# Antibody variants against a bacterial damage-inducible protein

The antibody Fv studied here covers a mixed surface on a bacterial damage-inducible protein: strands bearing hydrophobic and charged side chains, a helical stretch with basic residues, and neighboring loops. All structures and outcomes below are computed predictions, plausible but untested by experiment.

Target sequence: MRLILRTSQFKRDVKRLEKRSKDLGKLKDIFLVLARGEELAQRYSDHLLVGQYKGTRECHIEPDWLLIYERTENELILIRTGSHADLFKS

Starting antibody: VH: QVQLVQSGAEVKKPGASVKVSCKAFGYTGTFAKTHWVRQAPGQGLEWVGWIRPLMGEINYAQKFQGRVTMTRDTSISTAYMELSRLRSDDTAVYYCARDESGNSILPIWGQGTMVTVSS VL: DIQMTQSPSSVSASVGDRVTIACRASESIETDLNWYQQRPGKAPQLLIYAASRLQSGVPSRFSGSGSGTDFTLTINSLQPEDFATYYCQQSDDDNLTFGGGTKLEIK

Structure prediction before any mutation:
């Protein structure tokens, strides 16, 4: 099982989602699957980010609830989580 | 993997400004941060702030608010730190350091830039 | 800001000794604690991240432990190249802070 590292921004993202009463159990279930090196179910839309985002991945916990992460052989790095607007200002 | 090369030493008078550059060679992650850390002679490490080289977001240590400006030029993979209204106690080696995933772990450091402020 | 307190500020030791350096955070930082070695005239080098994980290329005589507020760096069987200054650094939030450093000197 990979070491889970969280950015400071990810920690703030989680606090924001707690205040919005989001089900953090869903987030935890997904990143534990990722940390074990297992594949996510297709409904989570896991994919590589392209272009200048090379090396990071995105998956959907819910349609407008993203998890941005990076996975190496030994580590799972939780970078950001939240809505498209929160993460990309679109 | 990533290598950081900084601009050369600077000598300044009190009241002047200094701008130090940090050129990155190699891959830059989307959420990478370039940190600036200084060390006065015989003293410890002091964090100045960070900039995200791709997105341009900044965060300054409270001590430097109003005197520091961090910028970047993505076309040449270079981050800059400018410190204004210099005082003698700003004399230090200024390092840039890279955090590639935004986790504030600093595996990669520049060689340092000595900035001397004297009258 | 999260304050980091290192102790001792200096320590004298001989080659082959075991040395322990302490770092304390002003509030819980879980395991978000990193250790750096700095040799005179050189930039810091990452030794340990996430409290206990050795950075690639770091000798196994270095180890880290702790969680919450209290952390230690241990060097087993000191070598001549280990005489340097050691810094802890928290990575729990965006406002990085370093400990004051511990200078390890030859006895």
């Amino acid at each position: 099982m990979r070491l889970i590292l969280r950015t400071s921004q990810f920690k703030r993202d989680v606090k924001r989602l707690e205040k919005r009463s989001k089900d953090l159990g869903k987030l935890k279930d997904i990143f534990l699957v990722l940390a074990r090196g297992e594949e996510l179910a297709q409904r989570y839309s896991d994919h590589l980010l392209v272009g200048q985002y090379k090396g990071t991945r995105e998956c959907h916990i819910e349609p407008d609830w993203l998890l941005i992460y990076e996975r190496t052989e030994n580590e799972l790095i939780l970078i950001r989580t939240g809505s498209h607007a929160d993460l990309f200002k679109s | 993997q990533v290598q950081l090369v900084q601009s050369g030493a600077e000598v300044k008078k009190p009241g002047a400004s200094v701008k130090v550059s940090c050129k990155a060679f190699g891959y830059t992650g989307t959420f990478a941060k370039t940190h600036w850390v200084r060390q006065a002679p015989g003293q410890g490490l002091e964090w100045v702030g960070w900039i995200r080289p791709l997105m341009g977001e900044i965060n300054y240590a409270q001590k430097f608010q109003g005197r520091v400006t961090m910028t970047r030029d993505t076309s040449i993979s270079t981050a800059y730190m400018e410190l204004s209204r210099l005082r003698s106690d700003d004399t230090a080696v200024y390092y840039c350091a890279r955090d590639e995933s935004g986790n504030s772990i600093l595996p990669i450091w520049g060689q340092g830039t000595m900035v001397t402020v004297s009258s | 800001d999260i304050q980091m307190t290192q102790s001792p500020s200096s320590v004298s030791a001989s080659v082959g000794d075991r040395v322990t350096i302490a770092c304390r955070a002003s509030e819980s930082i879980e395991t978000d604690l990193n250790w750096y070695q700095q040799r005179p005239g050189k930039a810091p080098q990452l030794l340990i991240y996430a409290a206990s994980r050795l950075q690639s290329g770091v000798p196994s005589r270095f180890s880290g432990s702790g969680s919450g507020t209290d952390f230690t760096l241990t060097i087993n069987s000191l070598q001549p190249e280990d005489f340097a200054t050691y810094y802890c650094q928290q990575s729990d939030d965006d406002n990085l802070t370093f400990g004051g450093g511990t200078k390890l000197e030859i006895k």

Numbering runs sequentially along each chain. Antibody residues are called heavy or light, and each variant is built on and compared with the current lead, initially the starting antibody.

1. What happens when heavy G102K is paired with light Y49T? Predicted binding is far weaker, and no reliable binding mode emerges. In the current lead, heavy Gly102 in CDR-H3 grazes target Thr7, while light Tyr49 in the framework rests against target Glu75 and hydrogen-bonds to it. Lysine may crowd the interface, and threonine may be too short to reach the glutamate.

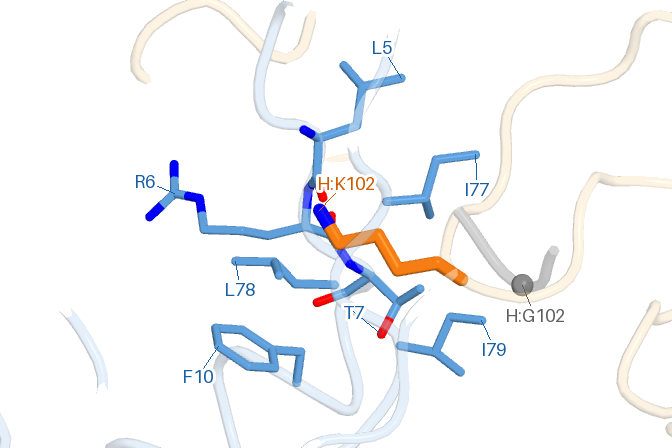
Heavy G102K is laid onto the earlier pose near target Thr7, Ile77 and Ile79, with the old side chain gray, the new orange and the target blue. Each close-up shows one of several predicted models, with close polar atoms joined by dashes; some don't hold up in repeat predictions, and the text doesn't count them.

2. How do light A50M and D93S fare? The variant ranks worse and cannot be placed with confidence. Light Ala50 originally brushes target Leu3 and Leu5, and light Asp93 just reaches target Ser8. Such faint contacts do not reveal whether added bulk or lost charge is responsible.

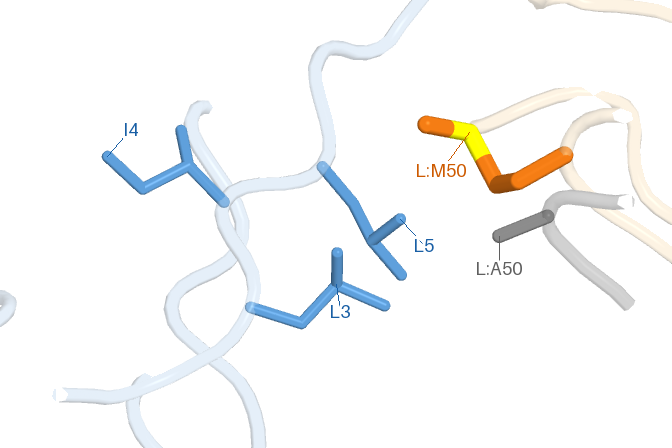
Light A50M is shown beside target Leu3, Ile4 and Leu5.

3. What do heavy R52W and I105T do? They are expected to reduce affinity, leaving the antibody's position uncertain. Heavy Arg52 in CDR-H2 has only marginal contact with target Gln9, as does heavy Ile105 in CDR-H3 with target Leu5, so the contacts offer little explanation.

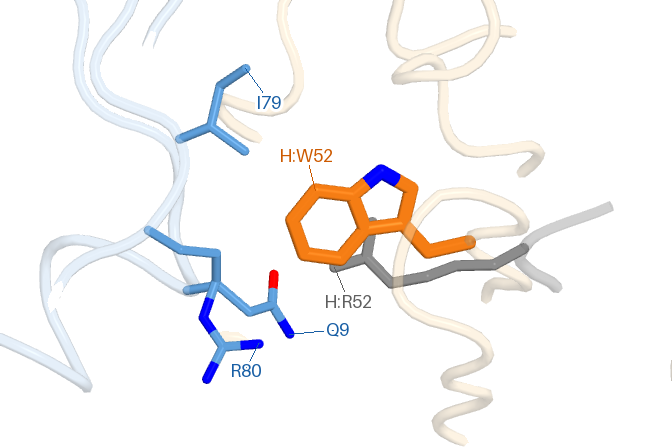
Heavy R52W appears with target Gln9, Ile79 and Arg80.

4. What follows from heavy N103Q with light D92L? Predicted affinity is lower, with no dependable model of the complex. Heavy Asn103 skims target Leu5, Thr7 and Ile77, while light Asp92 holds target Lys11 through a salt bridge and a backbone hydrogen bond. Leucine cannot form that bridge, although the longer glutamine could also be at fault.

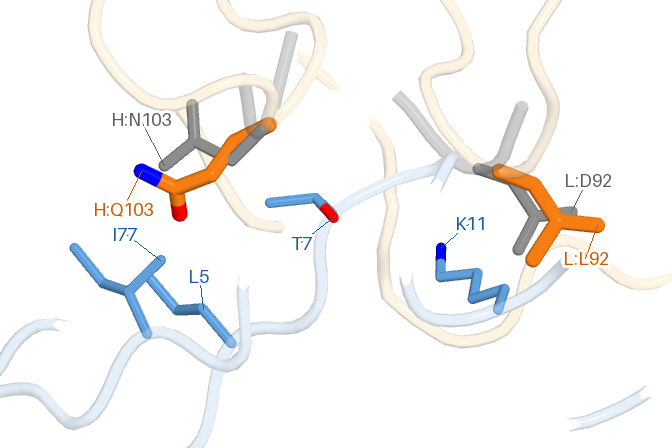
Heavy N103Q and light D92L are drawn with target Leu5, Thr7, Lys11 and Ile77.

5. How does light R53L compare? It ranks worse and yields no trustworthy pose. Light Arg53 in CDR-L2 lies against target Leu3. Although leucine seems a natural partner for another leucine, arginine's reach or polar tip may suit this position better.

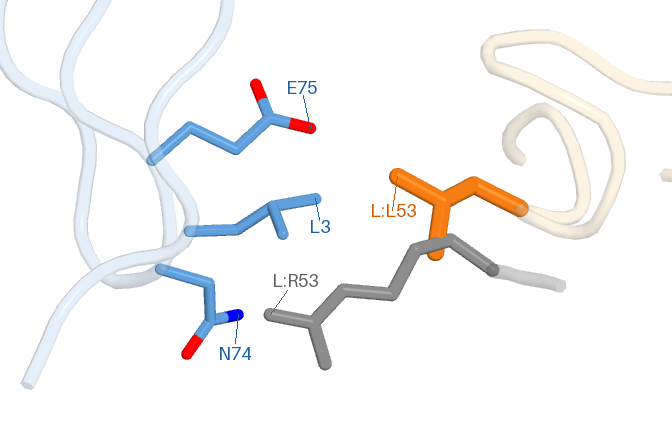
Light R53L is shown near target Leu3, Asn74 and Glu75.

6. What is the effect of light E30D and D32N? The pair is predicted to be severely damaging, and the binding mode is unresolved. In CDR-L1, light Glu30 and Asp32 form salt bridges with target Arg6 and Lys11, respectively. Shortening one acid and neutralizing the other probably undermines this charge pairing, however conservative each replacement looks.

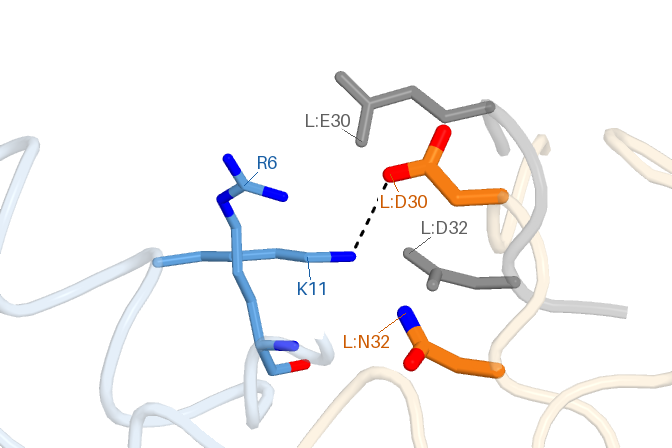
Light E30D and D32N appear with target Arg6 and Lys11.

7. What does heavy G102I do alone? Predicted binding is much weaker, again without a reliable pose. Heavy Gly102 already grazes target Thr7 with no side chain, so there may be no room for one, or the loop may need glycine's backbone freedom. Either reading also fits the lysine variant.

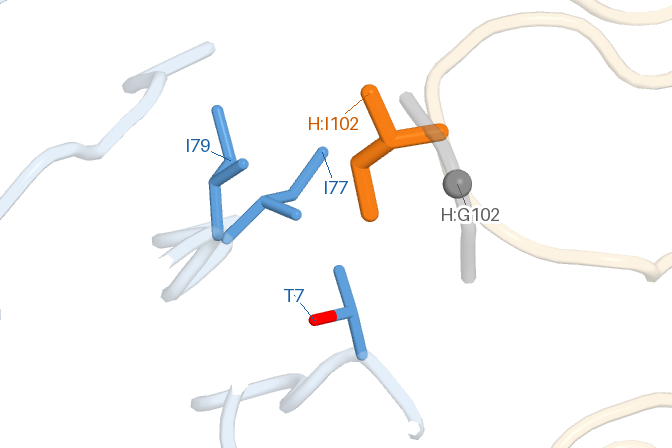
Heavy G102I is drawn beside target Thr7, Ile77 and Ile79.

8. What comes of the charge reversal heavy E100R? It is expected to enhance affinity, and this variant becomes the current lead. Heavy Glu100 makes no lasting target contact, whereas arginine forms a salt bridge with target Glu75 and leans on target Ile77. A long, positive side chain seems well matched to a surface where acid and hydrocarbon adjoin.

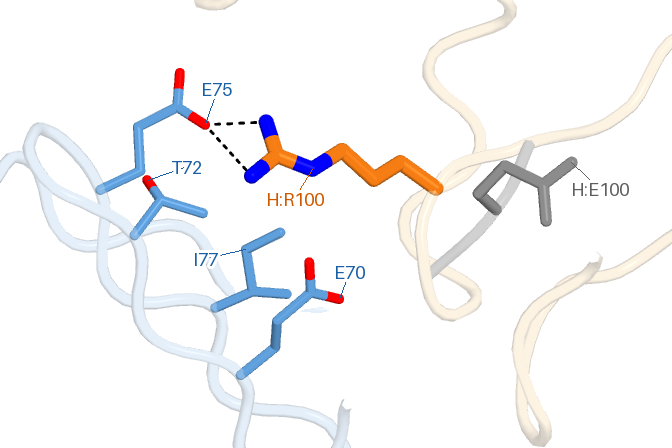
Heavy E100R is shown with target Glu70, Glu75 and Ile77.

9. How do heavy T30G and S101N perform? They are predicted to be tolerated, ranking about level, and are not kept. Heavy Thr30 hydrogen-bonds to the backbone of target Gln52 and Tyr53 and touches the tyrosine. Glycine makes only a backbone bond to that glutamine, while heavy Phe31 and Leu54 gain contacts with the same loop. Heavy Asn101 preserves serine's hydrogen bond to target Glu70 but leaves target Ile77. Heavy Arg100 also loses its salt bridge, and heavy Arg52 nears the like-charged target Arg80, so gains and losses may cancel.

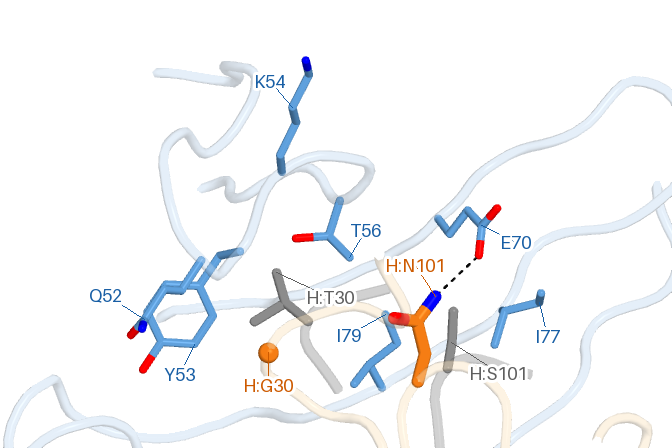
Heavy T30G and S101N appear with target Gln52, Tyr53, Glu70 and Ile79.

10. What about heavy L54T with light A50E? Predicted affinity is far lower, and no convincing placement is found. Threonine may weaken the contact of heavy Leu54 with target Tyr53, while glutamate would bring a charge beside hydrophobic target Leu3 and Leu5. Their contributions cannot be separated.

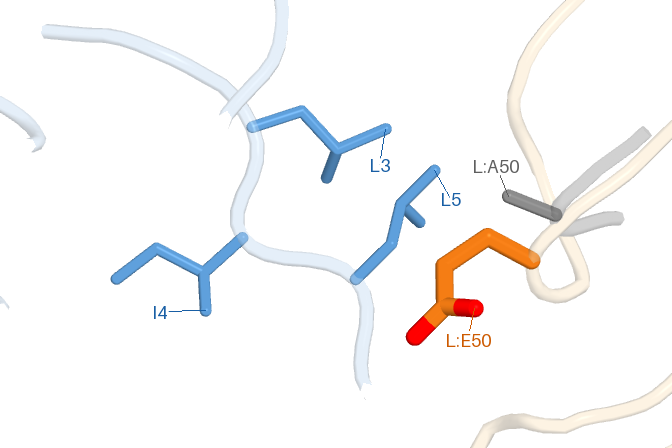
Light A50E is drawn near target Leu3, Ile4 and Leu5.

11. Where do heavy K33S and R52N leave the design? Predicted binding is essentially unchanged, and the current lead stays. A faint contact with target Gln9 passes from heavy position 52 to 33, suggesting that neither basic residue is an anchor. Heavy Glu57 gains a salt bridge to target Arg80, and heavy Phe31 and Trp50 meet target Thr56 and Gln9, without net benefit.

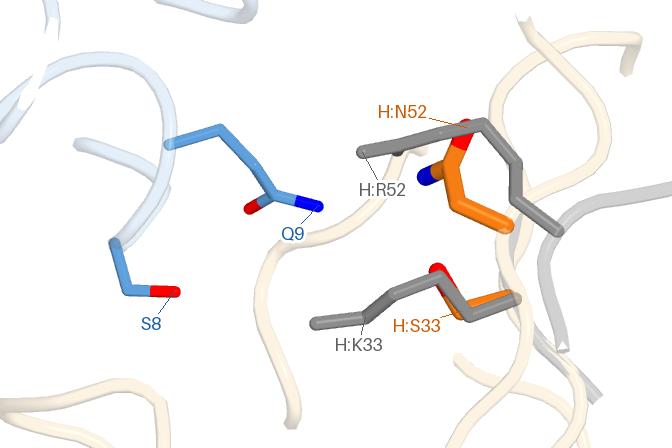
Heavy K33S and R52N are shown with target Ser8 and Gln9.

12. What results from heavy F31Y and P107A? The variant ranks worse. Heavy Phe31 sits against target Ile68 and Ile79; tyrosine trades the former for target Tyr53 and Arg80, and heavy Thr30 loses its hydrogen bond to target Gln52. The hydroxyl may suit this hydrophobic patch poorly. Heavy position 107 makes no persistent contact either way, but removing proline could alter CDR-H3.

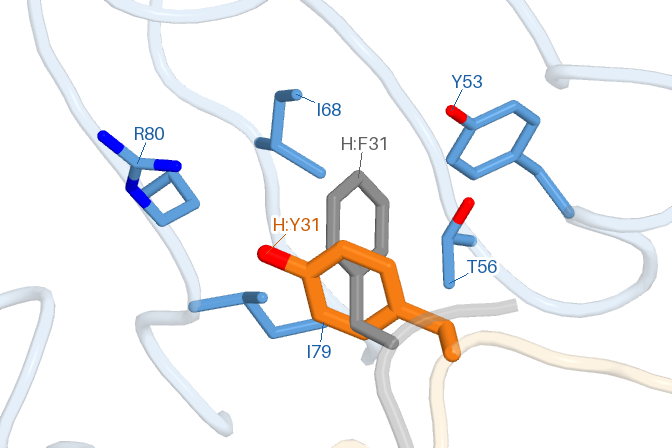
Heavy F31Y appears among target Tyr53, Ile68, Ile79 and Arg80.

13. How does heavy T30G fare alongside heavy L54A? The combination is predicted to be advantageous, and both replacements enter the current lead. Heavy Gly30 bonds backbone to backbone with target Gln52. Both smaller residues give up close contact with target Tyr53, which heavy Phe31 now meets. Trimming may let the aromatic rings settle together, though neither replacement is tested alone.

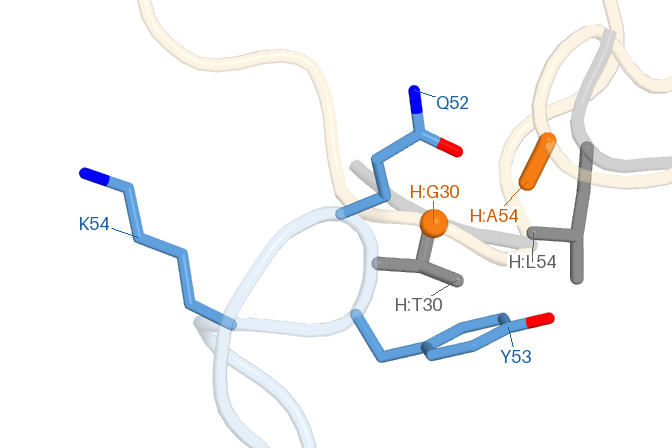
Heavy T30G and L54A are drawn with target Gln52, Tyr53 and Lys54.

14. What changes with heavy G30A and light D92W? Predicted affinity is about the same, and neither is retained. Heavy Ala30 keeps the backbone bond to target Gln52 and adds contact with target Tyr53. Light Trp92 exchanges a salt bridge to target Lys11 for packing and a backbone hydrogen bond, which may compensate for the missing charge.

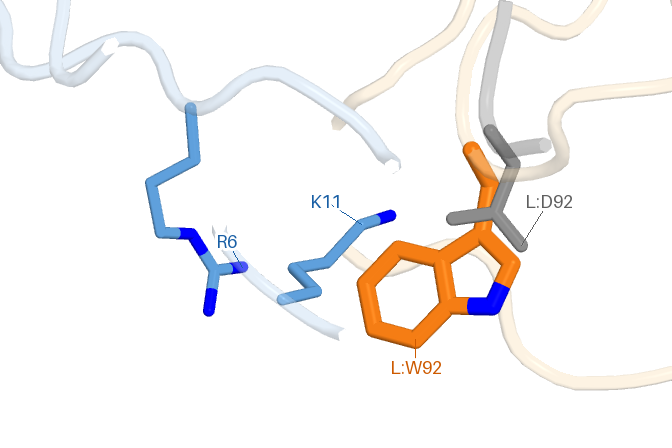
Light D92W is shown beside target Arg6 and Lys11.

15. What does light A50W bring? Predicted binding is weaker. Tryptophan presses against target Leu3 and Leu5, which alanine only brushes, so the contacts alone do not explain the decline. The large ring may be awkward to accommodate, consistent with the methionine and glutamate variants here.

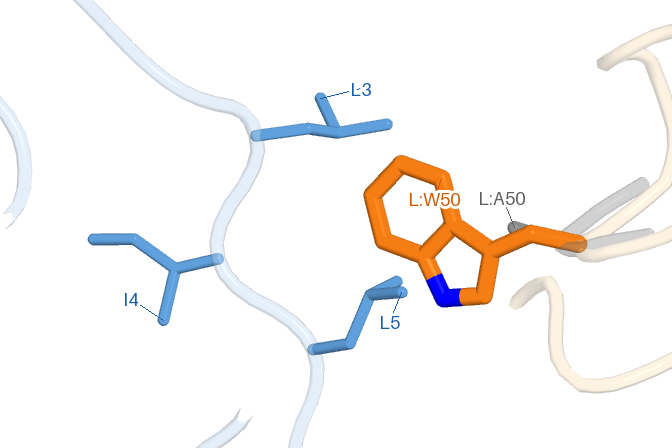
Light A50W appears next to target Leu3, Ile4 and Leu5.

16. How does the interface respond to heavy S101T? The replacement is expected to reduce affinity. Threonine touches target Ile77 as well as Ile79 but loses serine's hydrogen bond to target Glu70, and heavy Arg100 disengages from target Glu75 and Ile77. The extra methyl group probably disturbs both neighboring residues' polar contacts.

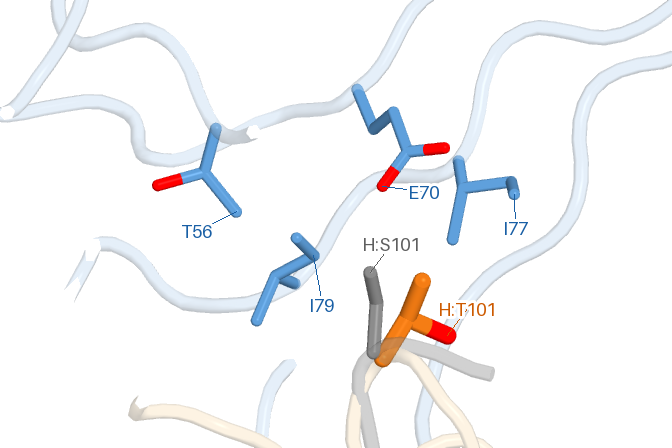
Heavy S101T is drawn with target Glu70, Ile77 and Ile79.

17. What happens with heavy N103L and S104N? Predicted affinity is much higher, and the variant becomes the current lead. Where asparagine only skims the surface, heavy Leu103 nestles against target Leu5, Arg6, Thr7 and Ile77. Heavy position 104 merely gains a faint contact with target Ser8. Elsewhere, heavy Phe31 trades target Ile68 for Thr7, heavy Met55 reaches target Gln52, and light Asp92 adds a backbone hydrogen bond to target Ser8, while heavy Arg100 loses contacts with target Glu70 and Ile77. Hydrophobic packing by leucine is a plausible cause, but no variant isolates it.

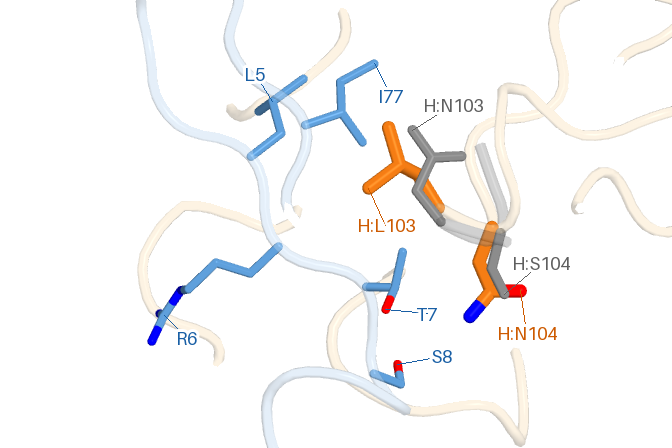
Heavy N103L and S104N are shown with target Leu5, Thr7, Ser8 and Ile77.

The best design overall is variant 17, which carries heavy T30G, L54A, E100R, N103L and S104N. It ranks far better than the start, and its interface is predicted with confidence.

Final antibody: VH: QVQLVQSGAEVKKPGASVKVSCKAFGYTGGFAKTHWVRQAPGQGLEWVGWIRPAMGEINYAQKFQGRVTMTRDTSISTAYMELSRLRSDDTAVYYCARDRSGLNILPIWGQGTMVTVSS VL: DIQMTQSPSSVSASVGDRVTIACRASESIETDLNWYQQRPGKAPQLLIYAASRLQSGVPSRFSGSGSGTDFTLTINSLQPEDFATYYCQQSDDDNLTFGGGTKLEIK

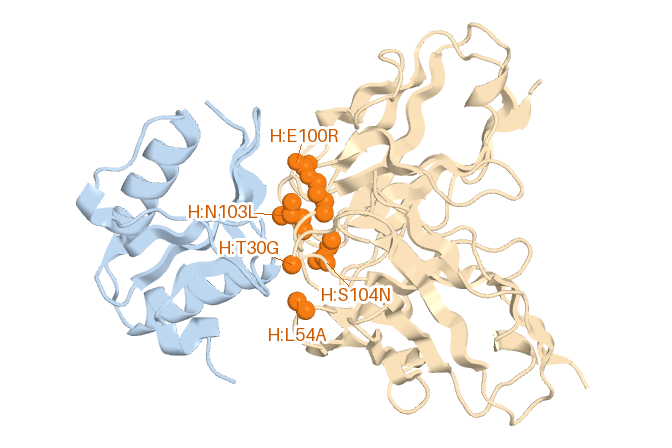
The whole final complex shows the target in pale blue and the antibody in pale orange, with side chains that differ from the start as orange spheres.

The predictions favor hydrophobic packing supported by matched charges. Heavy Leu103 supplies an aliphatic side chain for target Leu5 and Ile77, and heavy Phe31 an aromatic ring for target Tyr53 and Ile79. The target's acids favor a long cation at heavy 100 and tyrosine at light 49 for Glu75, and a small hydrogen-bond donor at heavy 101 for Glu70. Acidic light residues 30, 32, 92 and 94 pair with target Lys11 and Arg12, although position 92 appears to accept tryptophan. Heavy Tyr27, heavy Met55 and light Arg53 cover target Lys54, Gln52 and Leu3, respectively.

The models also favor leaving room, with glycine at heavy 102, alanine at light 50, and small residues together at heavy 30 and 54. They argue against bulk at heavy 102 or light 50, threonine at heavy 101, leucine at light 53, and weakening the acidic pair in CDR-L1.